A tryptophan, the only one in the target chain, lay on a strand at one side of this site. The rest of the site comprised neighboring strands, loops and two helices, with many polar and charged side chains. The target was the divalent-cation tolerance protein CutA from a Euryarchaeota archaeon, possibly just one domain of it, and the binder was an antibody Fv. All structures and outcomes here came from a predictive model rather than measurement, and real binding may differ.

Target sequence: MDMRLVLVTHPSKEHAERITRGVIDAKLAACVLVTDVKSFYNWEGTLNEDDEVVTILKTSTDKVKMLKNIFETNHD

Starting heavy and light chains: VH: QVQLVQSGAEVKKPGASVKVSCKASGYDFTAYIIHWVRQAPGQRLEWMGDILAWSTRTGYNQKFKGRVTITRDTSASTAYMELSSLRSEDTAVYYCARQNLLAPYSWGQGTLVTVSS VL: DIVMTQSPLSLPVTPGEPASISCRSRQSLGKSKRHVMLAWYLQKPGQSPQLLIYKVYNRASGVPDRFSGSGSGTDFTLKISRVEAEDVGVYYCFQMNHSPFTFGGGTKLEIK

Backbone model:
């Protein structure tokens, strides 16, 4: 069985939890972990440190395409 | 291409309910969030709620205090918004919109709902 | 609810001149610059809204490059470098960081 982890960042815990419940309802992931993280990235030449929420979706290879479609169509 | 076609205008009395349909075509209906937004005459746009079309999960603006119900029928590629206990201030054009680019992007033509005694 | 306040309410502009529309949120929309979900819409007379700008800075497909967005925290701006007759209508800012999602009050752009 081919397992995949999908990591997605979210603008808020509310958003992350809502998407997570929808993903579980549709059986698109076996498990979703929701965690707070600190992100580090350059933006316009300056190092930024932000608080973000990440979901880690434990899913199977056959469901990754649908998950990617959901997240890509809601972020372009 | 992408089209959202809404049901026709309605006239209702106070206390009644209205159910507006939004039929989608030209894309995979189940991969997108559908929003409902209304606009009273001369007023700003007002977000009412949305639905994750791949599930049945909804989010609502609490202003409507449970009067709004958003549903969808995947076999018909159609979203619905039902507003109950109508008041005269519910007179508005009601829009559905498909999310893309992290925002409501493709919009239906709007449905005028008039509430009058 | 996050109140979005736009100014000015009405903006008469001579064709070819620049225009600037302000949108202020009562509280910061996001702590991460990658996740500020602030959009701008144009609603032309008798039409559905059309998306101009998403995530503060990004033009939607087909939107002319004379439109640009900027801002952070609580202050956001839409600029039109050279106004054309087709730009008339009501402009709305919109936030999707915190439910309920809210629009600004609108700015009516007119040709004088």
């Amino acid at each position: 069985m081919d397992m995949r982890l999908v990591l997605v960042t979210h603008p808020s815990k509310e958003h992350a939890e809502r998407i997570t419940r929808g993903v579980i309802d549709a059986k698109l992931a076996a498990c979703v972990l929701v965690t707070d993280v600190k992100s580090f990235y350059n933006w316009e030449g300056t190092l930024n440190e932000d608080d973000e929420v990440v979901t880690i979706l434990k899913t199977s290879t056959d469901k990754v395409k649908m998950l990617k479609n959901i997240f890509e169509t809601n972020h372009d | 291409q992408v089209q959202l076609v809404q049901s026709g205008a309605e006239v209702k009395k106070p206390g009644a309910s209205v159910k507006v349909s939004c039929k989608a075509s030209g894309y995979d209906f189940t991969a997108y969030i559908i929003h409902w937004v209304r606009q009273a005459p001369g007023q700003r746009l007002e977000w009412m709620g949305d639905i994750l079309a791949w599930s049945t999960r909804t989010g609502y603006n609490q202003k409507f205090k449970g009067r709004v119900t958003i549903t969808r029928d995947t076999s018909a590629s159609t979203a619905y918004m039902e507003l109950s206990s109508l008041r005269s201030e519910d007179t508005a054009v009601y829009y559905c919109a498909r999310q893309n680019l992290l925002a409501p992007y493709s919009w239906g033509q709007g449905t005028l709902v008039t509430v009058s005694s | 609810d996050i109140v979005m306040t736009q100014s000015p309410l009405s903006l008469p502009v001579t064709p070819g001149e620049p225009a600037s529309i302000s949108c202020r949120s009562r509280q910061s929309l996001g702590k991460s610059k990658r996740h500020v979900m602030l959009a701008w819409y144009l609603q032309k007379p008798g039409q559905s809204p059309q998306l101009l700008i998403y995530k503060v800075y990004n033009r939607a497909s087909g939107v002319p490059d004379r439109f640009s967005g900027s801002g952070s925290g609580t202050d956001f701006t839409l600029k039109i470098s050279r106004v054309e007759a087709e730009d008339v209508g009501v402009y709305y800012c919109f936030q999707m960081n915190h439910s309920p999602f809210t629009f600004g009050g609108g700015t009516k752009l007119e040709i004088k």

Numbering ran sequentially along each chain, not by an antibody convention. Binder residues are marked heavy or light, and all others belong to the target. At the start, the heavy chain lay against the helices, around R18 and N74, while light CDR-L1 reached P11 and the strand residues near W43. Each round mutated the parent, the best design up to that point.

## Round 1: CDR-H2 and the light chain

Heavy L52H was combined with light S32V, Y54F and K55R. Heavy L52 had rested on R18 and I19, and light S32 had hydrogen-bonded to D50 and E52, while the other two had no stable contact. The variant underperformed in silico. It could not be placed confidently on the target, so its contacts offered no explanation, although valine necessarily lacked serine's hydrogen-bonding hydroxyl.

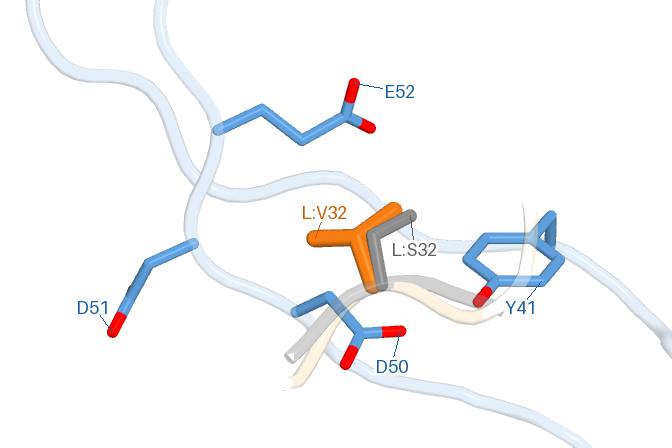
Light S32V is shown with target Y41, D50, D51 and E52, with the old side chain gray, the new one orange and the target blue. These views use one predicted model apiece and draw its polar contacts as dashes; the text counts only contacts that most of the models share.

## Round 2: Light 58

Light N58K changed a CDR-L2 residue that made no lasting contact. The calculation was indifferent, and the parent stayed. Lysine also failed to engage the target, probably leaving its charge without a partner.

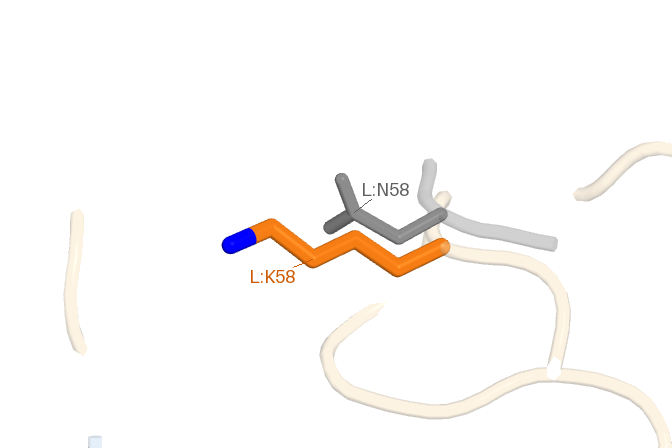
Light N58K is shown, with no target residue near enough to draw.

## Round 3: Light 99

Light S99T added a methyl group to a serine that grazed E14. It performed about as well as the parent and was not kept. Threonine lay against E14 and hydrogen-bonded to it, a reminder that an extra hydrogen bond need not improve a design.

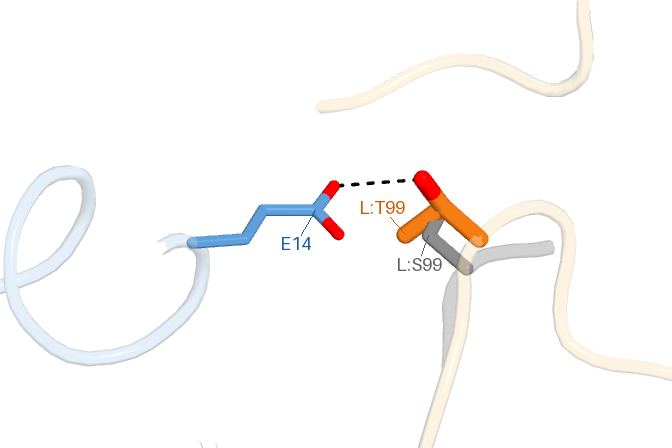
Light S99T is shown beside target E14.

## Round 4: Both third loops

Heavy L102Y came with light M96S, N97F and F101Y. Heavy L102 had leaned on N74 and H75, light N97 had brushed P11 and S12, and the other two had no regular partner. The calculation favored this set, which became the parent.

Heavy Y102 kept leucine's contacts and added a hydrogen bond to the H75 backbone. Light F97 covered P11 and S12, light S96 made a backbone hydrogen bond to H15, and light Y101 skimmed H15 and R18. Light H98 and S99 also gained bonds to E14. A closer fit of both loops may explain the gain, but no single mutation could be credited.

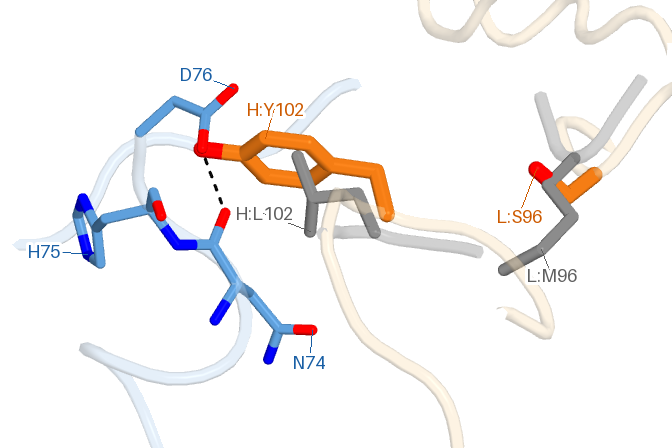
Heavy L102Y and light M96S are shown with target N74, H75 and D76.

## Round 5: Heavy 31

Heavy A31I enlarged a CDR-H1 residue that touched N69 and made a backbone hydrogen bond to T73. It outperformed the parent in silico and was carried forward. Isoleucine spread across N69, I70 and T73, and the backbone bond moved to N74, which heavy I33 and Q99 now also bonded. The branched, nonpolar side chain probably covered helix surface that alanine had left open, helping to seat the loop.

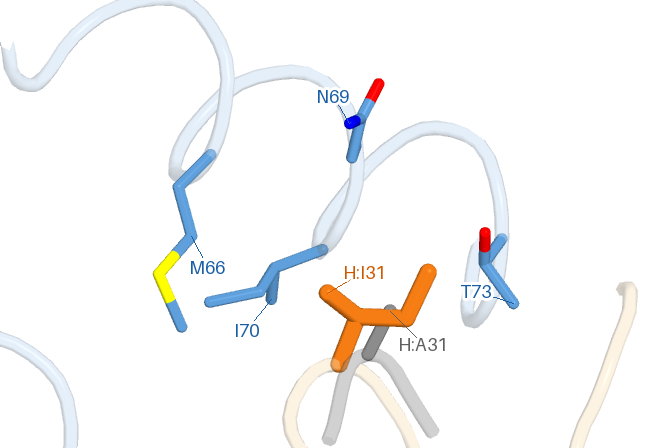
Heavy A31I is shown with target M66, N69, I70 and T73.

## Round 6: Heavy 102 and light 97

Heavy Y102I and light F97V replaced aromatic rings with smaller branched groups. The tyrosine had contacted P11, H15, H75 and D76 and bonded backbone to backbone with N74, while the phenylalanine had covered P11 and S12. The pair was disfavored by the calculation. Heavy I102 lost H15 and D76, and light V97 merely brushed E14. The smaller side chains probably left this surface less well filled.

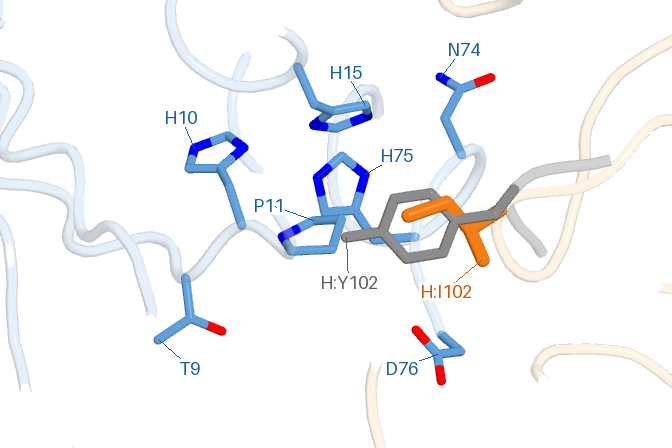
Heavy Y102I is shown with target T9, H10, P11, H15, N74, H75 and D76.

## Round 7: Heavy 55

Heavy S55D put an acid in place of a serine lying against G22. In silico, it underperformed the parent. Aspartate still touched G22 but brought its negative charge close to D25, making repulsion a likely cause.

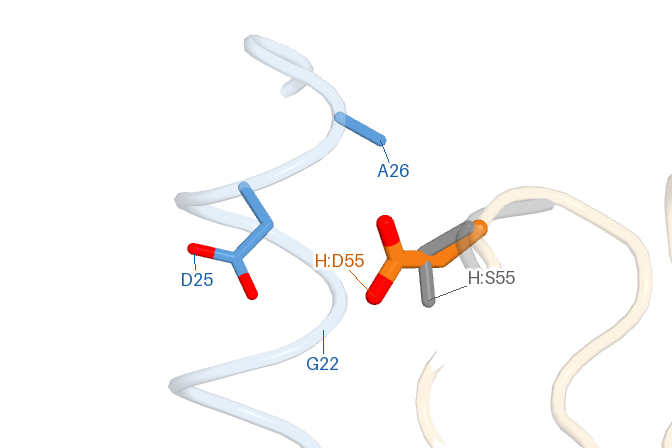
Heavy S55D is shown with target G22, D25 and A26.

## Round 8: Heavy 33 and 55

Heavy I33L and S55H altered an isoleucine that rested on N74 and bonded to it through the backbone, along with the serine at G22. The calculation strongly disfavored them. Heavy L33 left N74 and only grazed R18, heavy H55 lay on D25, and heavy I31 lost its own bond to N74. Either the changed branching or the bulkier ring could have unseated the heavy loops.

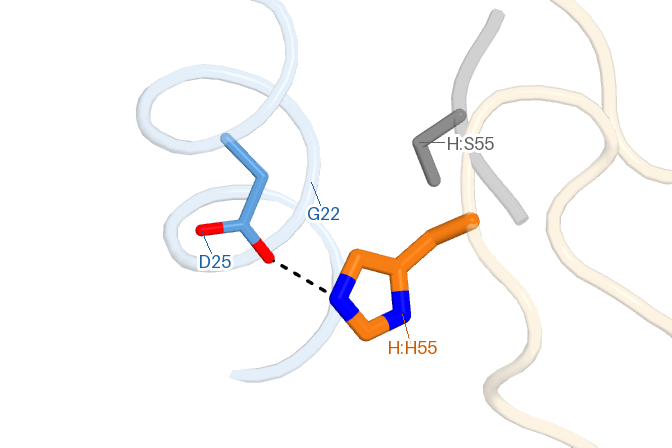
Heavy S55H is shown with target G22 and D25.

## Round 9: Light 97 and 99

Light F97R and S99D introduced charges where phenylalanine had covered P11 and S12 and serine had made a backbone bond to E14. This variant underperformed in silico. Arginine retained only S12, aspartate scarcely reached E14, and light H98 lost its bond there. An acid plausibly suited the neighborhood of a glutamate poorly, though losing the ring could also have mattered.

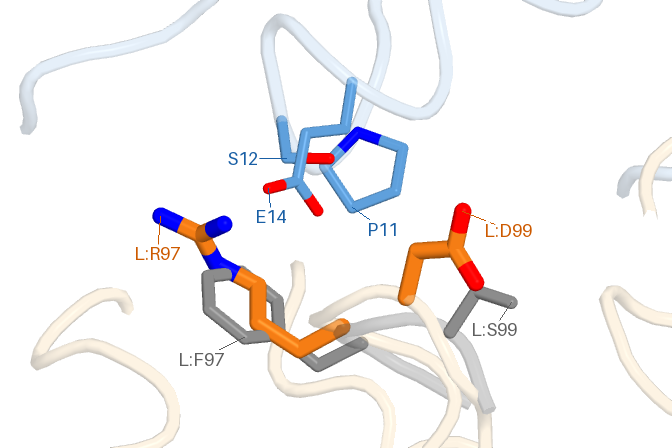
Light F97R and S99D are shown with target P11, S12 and E14.

## Round 10: Heavy 100 and 101

Heavy N100R and L101Y changed adjacent CDR-H3 residues. The asparagine had skimmed T73, N74 and H75, while the leucine had touched D76 and bonded backbone to backbone with T73 and H75. Favored by the calculation, the pair became the new parent.

Heavy R100 hydrogen-bonded to the D76 backbone, and heavy Y101 rested on D76 with its backbone now bonded to N74. Light K55 lost a salt bridge to D76. The long arginine and broad ring may together have gripped the end of the target chain better.

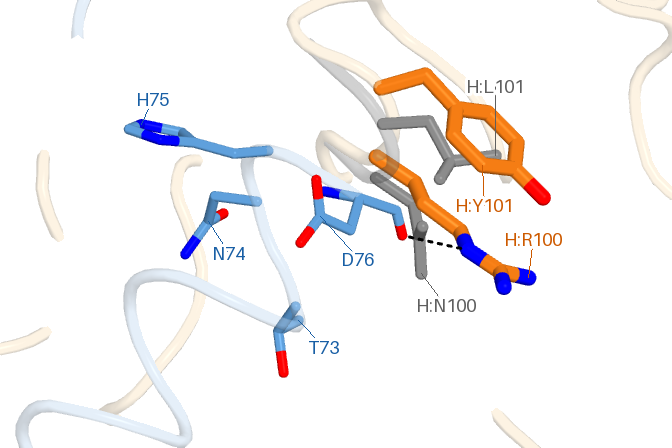
Heavy N100R and L101Y are shown with target T73, N74, H75 and D76.

## Round 11: Heavy 30, 98 and 99, light 96

Heavy T30I, R98N and Q99T came with light S96Q. Heavy T30 and R98 had grazed M66 and T73, respectively. Heavy Q99 had bonded to the N74 backbone, and light S96 to H15. The set underperformed the parent in silico. Heavy I30 settled against M66, but heavy N98 and light Q96 had no stable contact, and heavy T99 and I31 no longer bonded to N74. The lost hydrogen bonds probably outweighed the added packing.

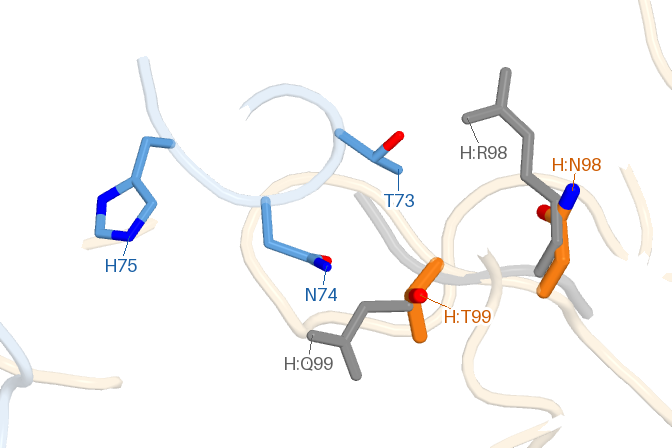
Heavy R98N and Q99T are shown with target T73, N74 and H75.

## Round 12: Around P11

Heavy Y102L was joined by light H35L, M37Y and H98N. The first three original residues had all touched P11. Heavy Y102 had also hydrogen-bonded to H75, light H35 to T9, and light H98 to E14. The calculation disfavored the combination. Heavy L102 and light Y37 still reached P11, but those side-chain bonds vanished and light L35 shifted to E52. Packing alone apparently could not replace the polar contacts.

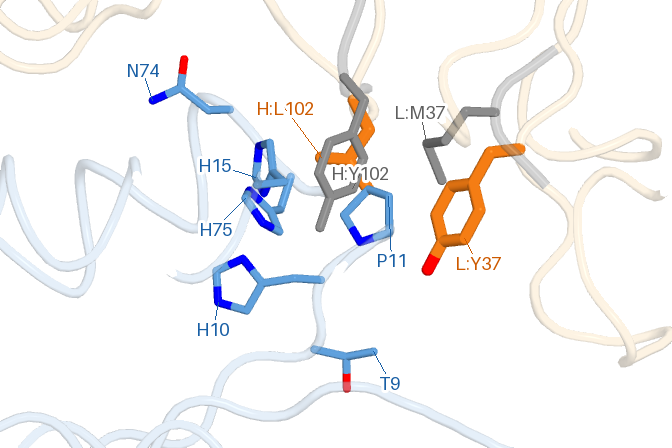
Heavy Y102L and light M37Y are shown with target T9, H10, P11, H15, N74 and H75.

## Round 13: Heavy 30 and light 99

Heavy T30I and light S99T revisited the threonine grazing M66 and the serine whose backbone bonded to E14. The result was level with the parent in silico, and neither was kept. Isoleucine met M66 and threonine added a bond to E14, to no evident benefit. This suggested that heavy T30I had not driven the loss in round 11.

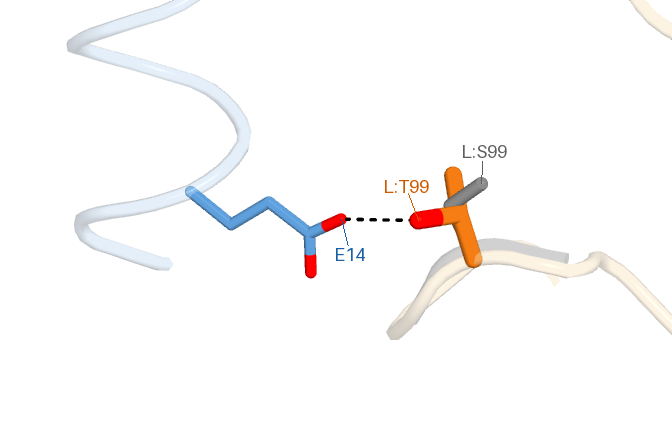
Light S99T is shown next to target E14.

## Round 14: Light 37

Light M37L exchanged a methionine lying on P11 for another nonpolar residue. The calculation had no real preference, so methionine remained. Leucine kept P11 and also reached H15, suggesting that either side chain could do the job.

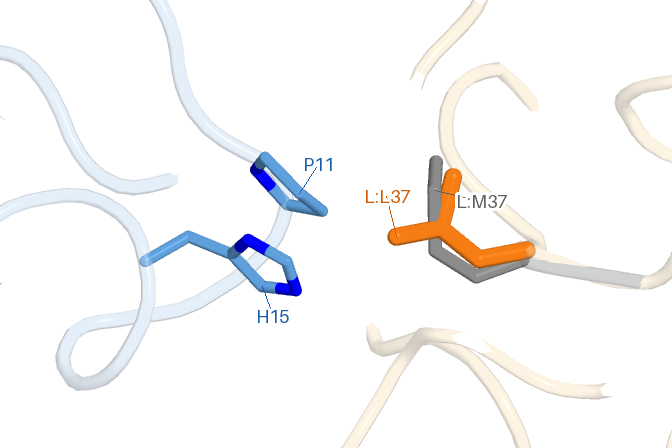
Light M37L is shown with target P11 and H15.

## Round 15: CDR-H2 and light 98

Heavy D50N, W54I and T58S came with light H98Y. Heavy D50 had formed a salt bridge with R18, which heavy T58 brushed. Heavy W54 had covered I19 and I70 and bonded to the G22 backbone, while light H98 had bonded to E14. The variant underperformed by a wide margin in silico.

Heavy N50 touched R18 without a salt bridge, heavy I54 moved to A26, and the other two lost contact. Removing both a charge pair and a ring bridging the helices was probably costly, though their shares could not be separated.

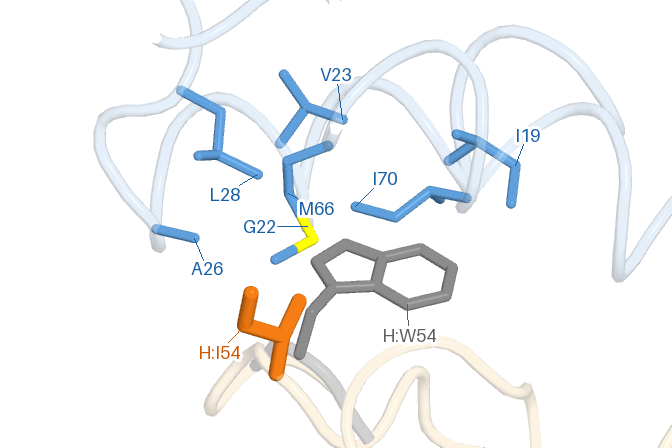
Heavy W54I is shown with target I19, G22, V23, A26, L28, M66 and I70.

## Round 16: Heavy 31 and 102, light 32 and 34

Heavy I31L and Y102T were combined with light S32T and R34Q. Heavy I31 had spanned M66, N69, I70 and T73, and heavy Y102 had touched P11 and bonded to H75. Light S32 had bonded to D50, and light R34, lying on Y41 and W43, had paired with E52. The calculation disfavored the set.

Heavy L31 lost I70 and T73, and heavy T102 lost P11 and the H75 bond. Light T32 left D50 for Y41 and E52, while light Q34 kept the aromatic contacts without the salt bridge. Any of these losses may have contributed.

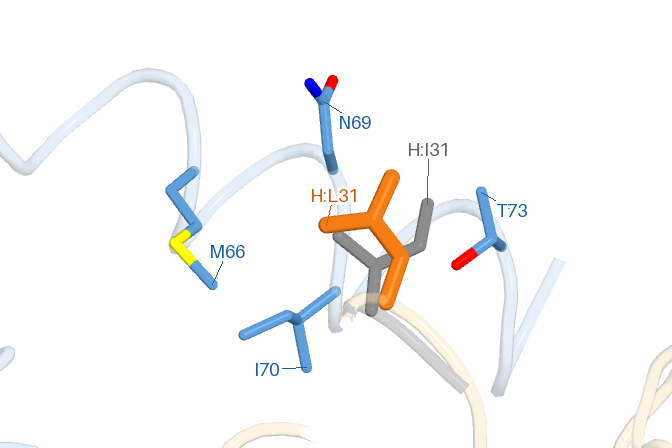
Heavy I31L is shown with target M66, N69, I70 and T73.

## Round 17: Heavy 32 and 34

Heavy Y32F and I34M changed a tyrosine resting on T73 and an isoleucine with no lasting target contact. They matched the parent in silico and were not adopted. Phenylalanine kept T73 and methionine stayed clear of the target, so the tyrosine hydroxyl seemed dispensable.

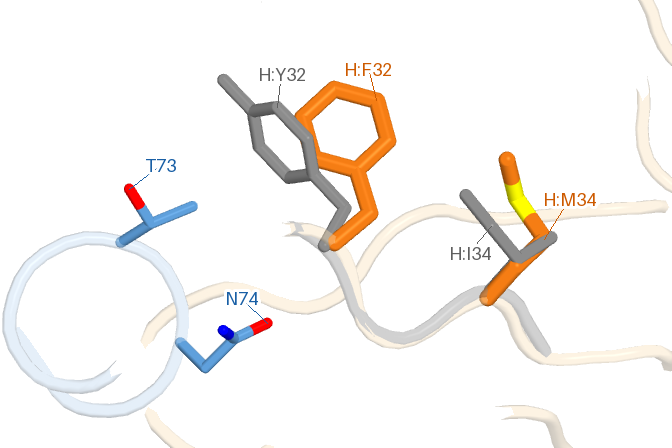
Heavy Y32F and I34M are shown with target T73 and N74.

## Round 18: Heavy 57

Heavy R57Y replaced an arginine that formed a salt bridge with D25 but also lay against the like-charged R21. The calculation rated it about even, and the parent stood. Tyrosine rested on R18 and R21, so relief of repulsion and new packing may have offset the lost salt bridge.

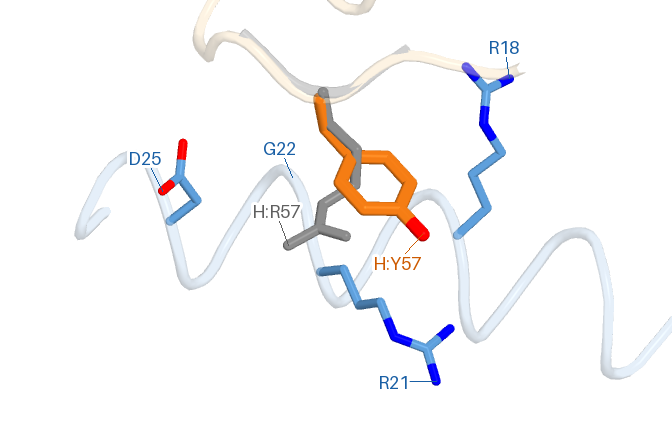
Heavy R57Y is shown with target R18, R21, G22 and D25.

## What the target wanted

The best design overall came from round 10. It carried heavy A31I, N100R, L101Y and L102Y with light M96S, N97F and F101Y. It far outperformed the start in silico, with a confidently predicted interface.

Final heavy and light chains: VH: QVQLVQSGAEVKKPGASVKVSCKASGYDFTIYIIHWVRQAPGQRLEWMGDILAWSTRTGYNQKFKGRVTITRDTSASTAYMELSSLRSEDTAVYYCARQRYYAPYSWGQGTLVTVSS VL: DIVMTQSPLSLPVTPGEPASISCRSRQSLGKSKRHVMLAWYLQKPGQSPQLLIYKVYNRASGVPDRFSGSGSGTDFTLKISRVEAEDVGVYYCFQSFHSPYTFGGGTKLEIK

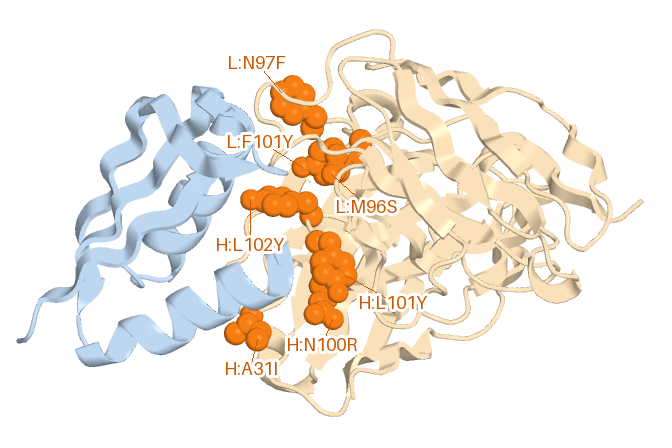
The final complex is shown with the target pale blue, the binder pale orange and the side chains that differ from the start as orange spheres.

The predictions favored a close grip on the target from M66 to D76. Isoleucine at heavy 31 covered the helix and was the only gain traced to a single mutation. Heavy I31, I33, Q99, Y101 and Y102 converged on N74 with hydrogen bonds, largely through backbone atoms, while heavy R100 reached D76.

Elsewhere the evidence came mostly from combined mutations. The calculation favored aromatic rings at heavy 54, across I19 and I70, at heavy 102, by P11 and H75, and at light 97, by S12. It also favored keeping the charge pairs of heavy D50 with R18 and light R34 with E52, and the hydrogen bonds from light S32, H35, S96 and H98 to D50, T9, H15 and E14, respectively.

Heavy 55 did best small and uncharged, and the predictions argued against acids near D25 or E14, shrinking the key rings, or disturbing the bonds to N74. Modest substitutions at heavy 30 and 32 or light 37 and 99, like tyrosine at heavy 57, were tolerated without a predicted gain.